# Minibinder variants against a DUF3830 domain-containing protein

Target, a DUF3830 domain-containing protein: MKVRCTQLLTNDGRGTLESSPWLTLDAEYHVVSLLAYPGGRVLLRLLADNENGLALFDSTAFITVDGTVPDSWEARIREGGTLVFAPTSWLVPGFWEDYYDGDPAAAEAVRQELNKIIGGAPFPDVRDLHGPLTSLELRSAAAVIAEAKETDPWKALMLVLLHFIREISLPMELQPVLTTADAYWISGKGTPDTLETAKEKCWDYLNQFEMSTQLENAGTRFARALLCVLEPLGDEEARSDTADRFAGVVWDIW

Starting binder: MIKSIIRRLRRVLKGFPSFERISDSQLESILSSAEDFTDERFQEIYEMTPQELLQLIDKWRKKNGL

Backbone model:
Amino acid sequence: MKVRCTQLLTNDGRGTLESSPWLTLDAEYHVVSLLAYPGGRVLLRLLADNENGLALFDSTAFITVDGTVPDSWEARIREGGTLVFAPTSWLVPGFWEDYYDGDPAAAEAVRQELNKIIGGAPFPDVRDLHGPLTSLELRSAAAVIAEAKETDPWKALMLVLLHFIREISLPMELQPVLTTADAYWISGKGTPDTLETAKEKCWDYLNQFEMSTQLENAGTRFARALLCVLEPLGDEEARSDTADRFAGVVWDIW
Amino acid sequence: MIKSIIRRLRRVLKGFPSFERISDSQLESILSSAEDFTDERFQEIYEMTPQELLQLIDKWRKKNGL
Repeated sequence: MKVRCTQLLTNDGRGTLESSPWLTLDAEYHVVSLLAYPGGRVLLRLLADNENGLALFDSTAFITVDGTVPDSWEARIREGGTLVFAPTSWLVPGFWEDYYDGDPAAAEAVRQELNKIIGGAPFPDVRDLHGPLTSLELRSAAAVIAEAKETDPWKALMLVLLHFIREISLPMELQPVLTTADAYWISGKGTPDTLETAKEKCWDYLNQFEMSTQLENAGTRFARALLCVLEPLGDEEARSDTADRFAGVVWDIW
Repeated sequence: MIKSIIRRLRRVLKGFPSFERISDSQLESILSSAEDFTDERFQEIYEMTPQELLQLIDKWRKKNGL
């Protein structure tokens, strides 16, 4: 089943947006499941422009261009009257919670069904959304820092990420941000407010670009990489999450 | 639990500037103080559009002075 995006709706459906990080006007999308609520609202689960969420979108933003229903879909009526069309393996209670939590069985079930529905390249494993090799190396670095009993494990991670950022040809507009981060983490110069000002420079750079293209542009990906080294503090979970985010924006640069 | 929700928000709202400006520590603070974070809300959150999730986060952010 395929739909074409005909409008970028505001949340209340009463206006239009000029751009979206998830949808491109006039682009076609594969519908991988849908929910029809008793009130008449229909949500479409799509493989959107951003690489990842299998997020839900209001059907009123689209027209149907191929009404063929995938053979793998089962129809179920949930308690409360919601009609769900999805691959049978996705209809298990708690499936989407498991998928977003990175459960390997849920990730494999999604990968297999996407291969059947769209016939394209395998959908990445949820655990590997940040790239295959670089993400693994950065996660391993975060784990080694934790195991090595560093006196300041957050600073140790920031220095690792800064090492990778120096291997990148930054846009001229972003060079002052790197200089600020180096001064803070290496030279001990500046304050948390100095890092906050550098974050604003990153967001000023990013705001020049449409949301749907920010992960396709090297400069915007580098701005997002810089944001990962502009937090003055982080705990063990923040180290893991920051390494994953960094890997997710630089996974194909090296 | 709260960190699991943060991971979901990061996946679904990836690439949206106003959300990505919010640090993980700020999100943790918001969610820890949110009175309407319940098991019933858990199911509703998984069936929200990205725009509805942003509206929910903006409500929480304003409530917490962020």

All structures and outcomes here are computed rather than measured, so every effect on binding is a prediction.

1. D24Y with Y46K is level with the starting baseline by the score, and neither change is kept. On binder helix 3, Y24 reaches target E237, where D24 has no steady contact. On helix 4, Y46 rests against target E97 and Y100, while K46 forms a salt bridge with E97 and leaves Y100. Hydrogen bonds to target R224 and N11 also disappear, so gains and losses may cancel.

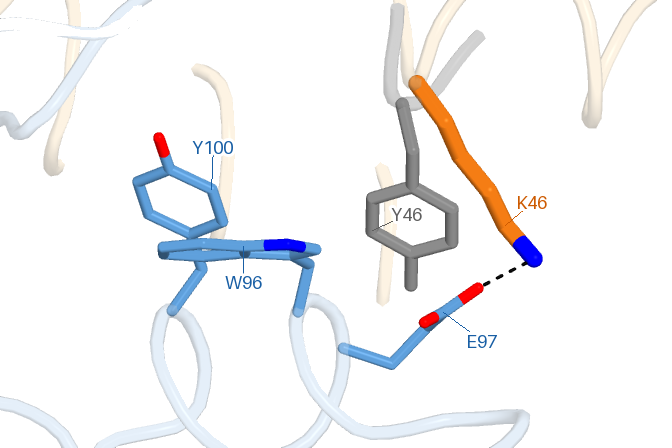
Y46K near target W96, E97 and Y100, with the old side chain gray, the new one orange and target residues blue. Here and below, any dashes link polar atoms that lie close in one sampled model; the text goes by what most predictions agree on, which may be fewer bonds.

2. F16M with E52H is predicted to bind far worse. In the baseline, loop residue F16 lies against target W22 and M211, and E52 on helix 5 makes a salt bridge with target R41 and a backbone hydrogen bond to N11. The candidate has no reliable pose, so neither change can be singled out.

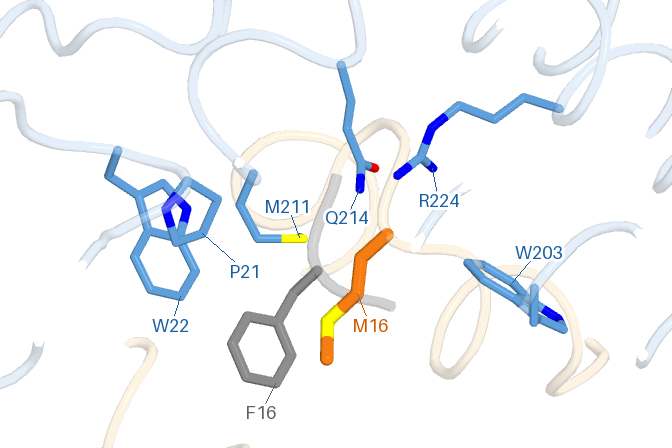
F16M laid onto the baseline pose, near target W22, W203 and M211.

3. F16Y with R21M is predicted to be harmless but no help, and the baseline stays. Y16 keeps target W22 and exchanges M211 for P21. On binder helix 2, M21 retains arginine's contact with target W203 and adds M211 and R224. Contacts in this area apparently can be rearranged with little net effect.

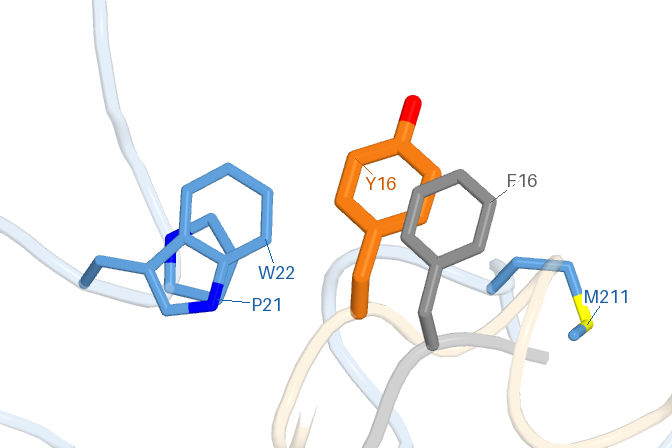
F16Y beside target P21, W22 and M211.

4. S4R with F16S is superior by the score and becomes the baseline. On binder helix 1, S4 only grazes target D101, whereas the longer, positive R4 forms a salt bridge with it. S16 still touches target W22 but gives up M211, and binder R8 gains a hydrogen bond to target Y100. The charge pair is a plausible cause, though the two changes are not separated.

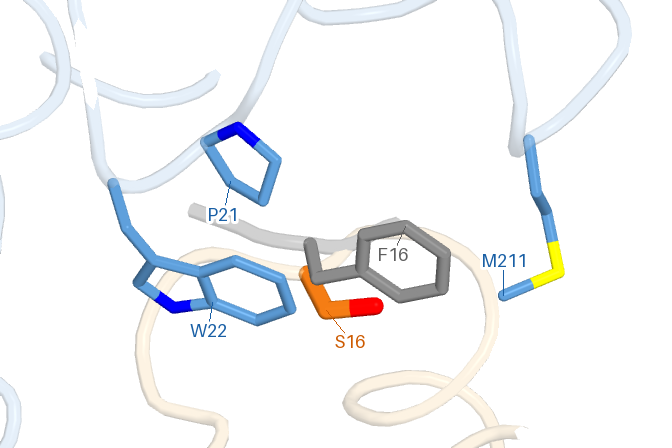
F16S beside target P21, W22 and M211.

5. Y46Q with P50L is expected to give a much weaker binder. In the baseline, Y46 covers target W96, E97 and Y100, and P50, at the start of helix 5, sits against target W22, A55 and F57. Both changes alter residues facing aromatic surfaces, but without a dependable pose the contacts cannot show which matters.

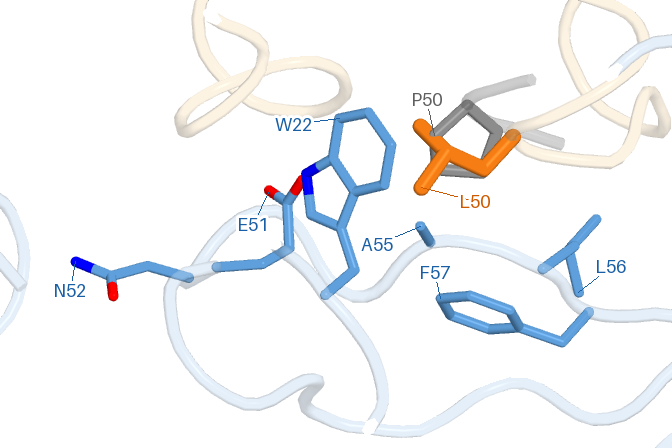
P50L among target W22, A55, L56 and F57.

6. K14P with I22L, both in binder loops, is predicted to be harmful. K14 hydrogen-bonds to target W22 through its backbone; P14 instead leans on W22 and bonds to target R224. Binder S16 loses its W22 contact, and position 22 has no steady partner either way. Proline's rigid backbone may distort the loop, although an indirect effect of I22L remains possible.

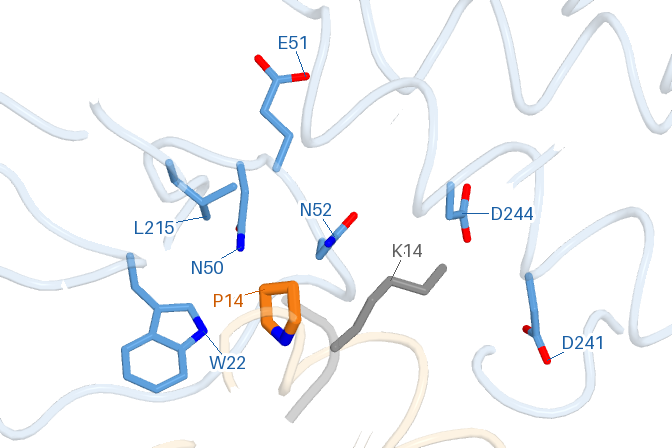
K14P near target W22, N50, E51 and N52.

7. Y46I is predicted to bind better and is carried forward. The smaller isoleucine keeps target W96 and E97, with less evident contact to Y100, and binder F42 now meets E97 too. A purely nonpolar side chain may let helix 4 settle against this target helix more comfortably than tyrosine does.

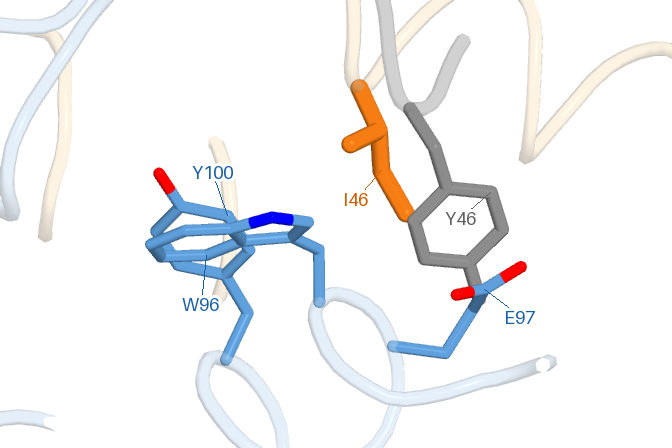
Y46I facing target W96, E97 and Y100.

8. R8K with V12L, both on helix 1, is inferior by the score. K8 gains a salt bridge with target D101 but lacks arginine's hydrogen bond to Y100. L12 still touches target Y100, yet loses valine's backbone hydrogen bonds to target W22 and N52. These losses may outweigh the new charge pair, with either change potentially responsible.

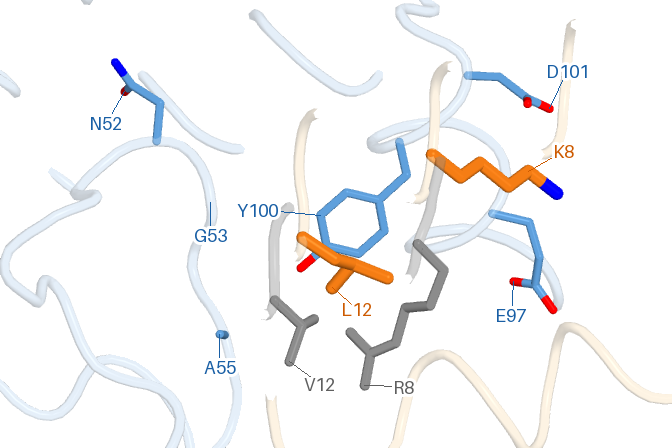
V12L and R8K near target N52, A55, Y100 and D101.

9. A weaker binder is expected from the loop changes K14Q and S23R. Q14 preserves the backbone hydrogen bond to target W22 and adds contact with S135, while binder position 23 has no steady contact before or after. The pose shifts, but the contacts offer no clear explanation for the decline.

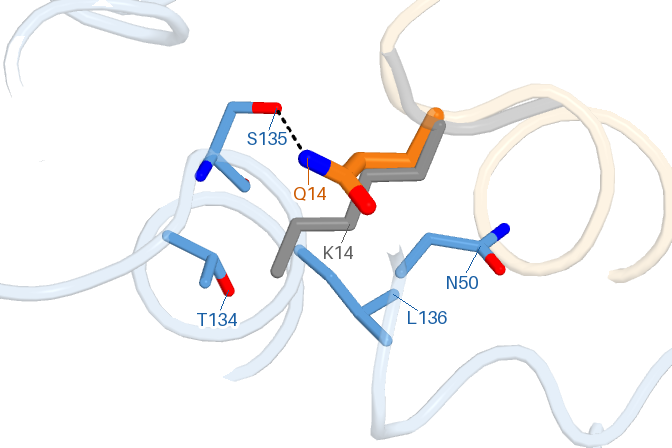
K14Q with the old binder laid onto the new pose, near target N50, T134, S135 and L136.

10. E52K is predicted to bind worse. Both side chains touch target N11, but only glutamate forms the salt bridge with target R41. Reversing the charge puts a positive group near that arginine, which probably costs more than the candidate's new backbone hydrogen bonds return.

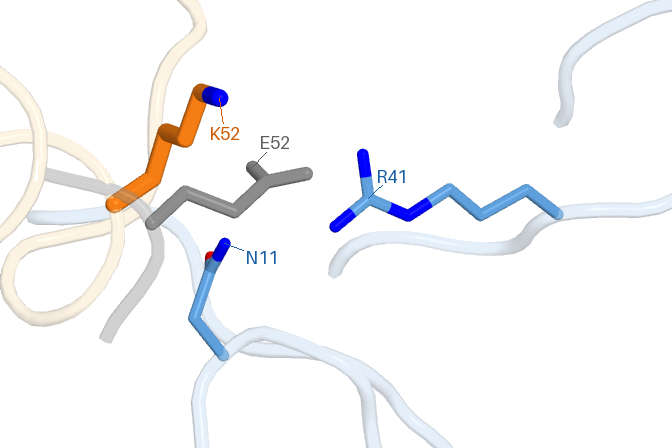
E52K beside target N11 and R41.

11. F42Y with T49F is far inferior by the score. In the baseline, F42 on helix 4 touches target E97, and loop residue T49 fits against target L56 and F57. Both replacements are larger, so crowding is conceivable, but the modelled pose is too uncertain to confirm it.

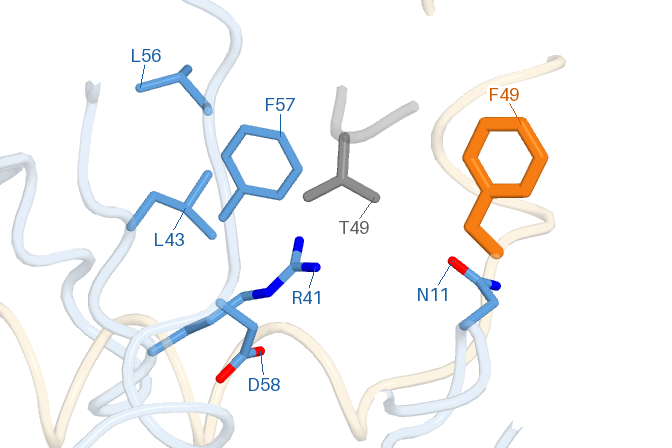
T49F laid onto the baseline pose, near target R41, L43, L56 and F57.

12. P50L alone is predicted to be very harmful. Leucine keeps target W22 and F57 and adds a backbone hydrogen bond with L56, but loses A55, while binder E47 loses its hydrogen bond to target Y37. Compact proline probably fits this site and shapes the start of helix 5 as leucine cannot. This change could suffice to explain candidate 5, leaving the effect of Y46Q unknown.

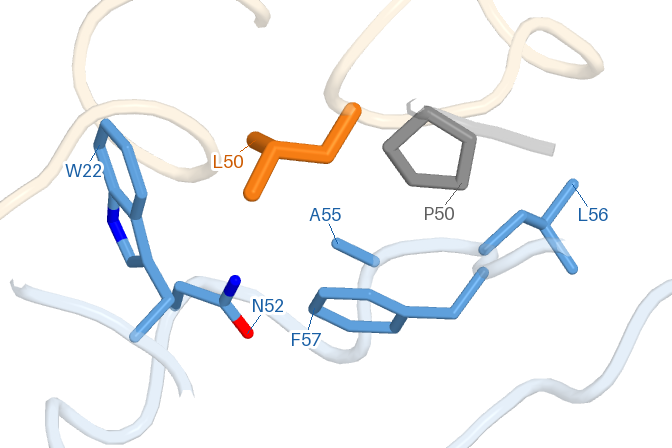
P50L among target W22, N52, A55, L56 and F57.

13. R8F is expected to make a stronger binder and joins the baseline. Phenylalanine stays against target Y100 without arginine's hydrogen bond. The pose shifts, and binder R7 loses a salt bridge with target D101. Improvement despite these polar losses suggests that the ring of Y100 is better served by an aromatic, nonpolar neighbor.

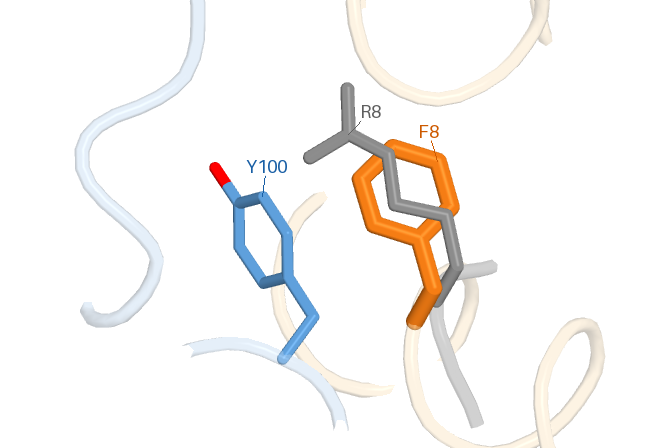
R8F beside target Y100.

14. K14R leaves predicted binding about the same and is not adopted. Either residue makes the backbone hydrogen bond to target W22. That bond does not use the binder's side chain, which may be why one long, positive residue can stand in for another.

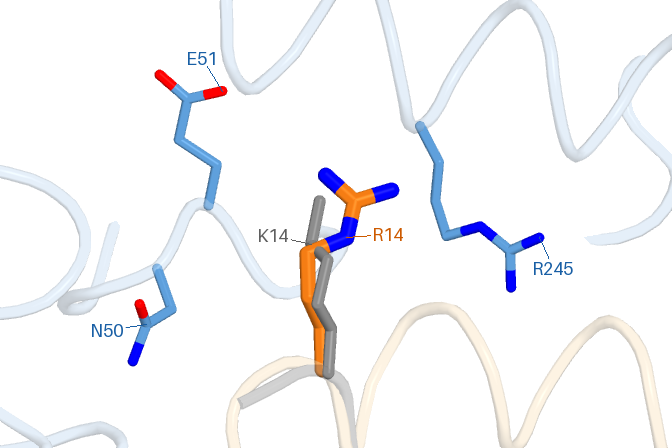
K14R with the old binder laid onto the new pose, near target N50, E51 and R245.

15. P50D is predicted to bind far worse. Aspartate touches target W22 and F57 but, like leucine, loses A55. Placing a charge against aromatic rings is probably costly, and the similar outcome with nonpolar leucine points to a need for proline's particular shape.

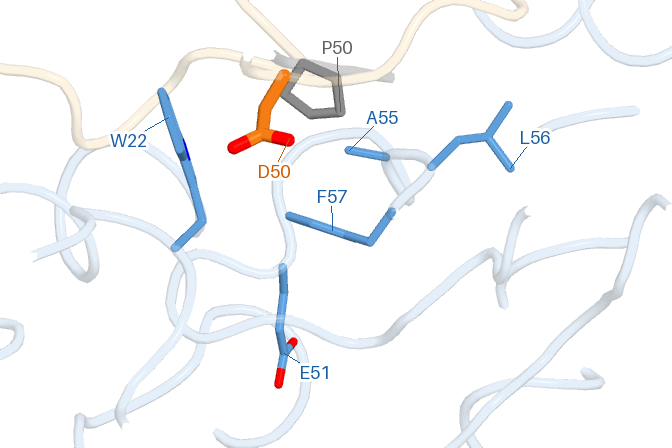
P50D among target W22, A55, L56 and F57.

16. R7W ties approximately with the baseline by the score and is left out. On helix 1, R7 touches target D101 and forms a salt bridge with E237, whereas W7 only brushes target Y100. Binder Q55 gains a hydrogen bond to target N11. Either the salt bridge contributes little or small adjustments elsewhere compensate.

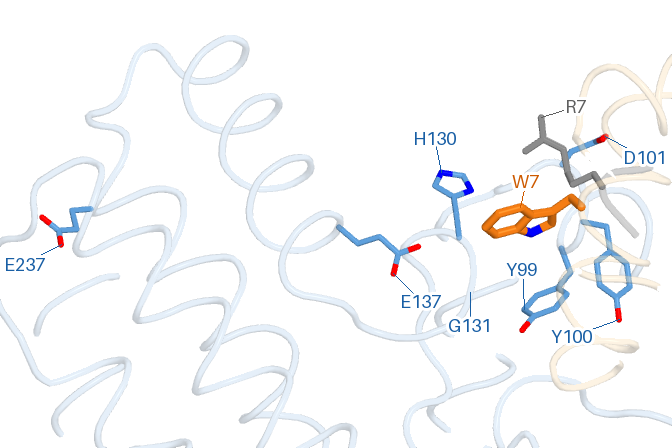
R7W near target Y99, Y100, D101 and E237.

17. I46F is predicted to be harmless, with no gain, so I46 stays. Isoleucine touches target W96, E97 and Y100 in this baseline; phenylalanine keeps only E97, and binder F42 loses its contact there. The contacts do not explain the tie. It does suggest that tyrosine's drawback here is its hydroxyl rather than its ring.

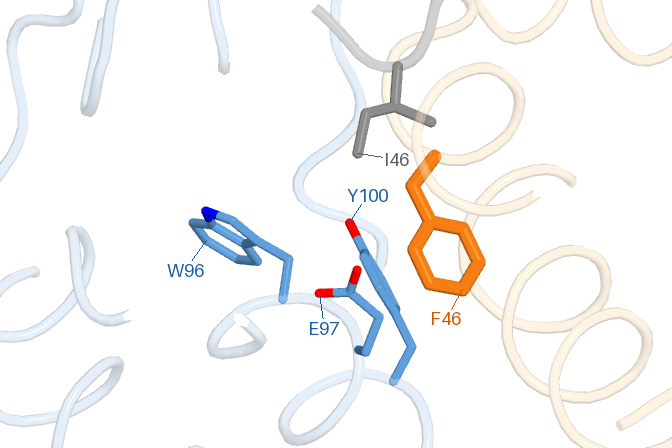
I46F facing target W96, E97 and Y100.

The best design overall is candidate 13, which carries S4R, R8F, F16S and Y46I. It has a confidently modelled interface and is predicted to bind far better than the start.

Final binder: MIKRIIRFLRRVLKGSPSFERISDSQLESILSSAEDFTDERFQEIIEMTPQELLQLIDKWRKKNGL

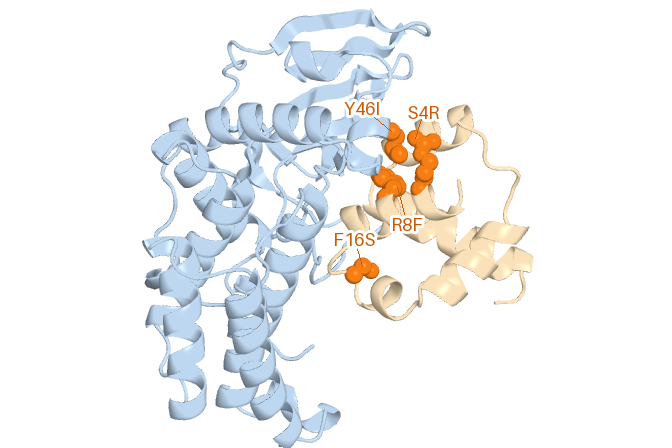
The final complex, with the target pale blue, the binder pale orange and side chains that differ from the start as orange spheres.

The predictions favor a binder that covers two aromatic areas of the target with mostly nonpolar side chains. At the target helix bearing W96 and Y100, they favor phenylalanine at binder position 8 and isoleucine or phenylalanine at 46, supported by binder R11, V12, F42 and Q43. At target W22, A55 and F57, they strongly favor proline at binder position 50, with T49 and L54 alongside. The binder loop also holds target W22 through the backbone of position 14, where lysine or arginine serves, and a small serine is enough at 16.

Around these areas, the favored design pairs opposite charges: binder R4 with target D101, binder E47 with target R78, and binder E52 with target R41. Only the last is supported by a single change, and the pair between binder R7 and target E237 appears dispensable.

The predictions argue most clearly against leucine or aspartate at binder position 50 and lysine at 52. They also disfavor F16M with E52H, K14P with I22L, R8K with V12L, K14Q with S23R, and F42Y with T49F, although these cautions apply to the pairs as tried.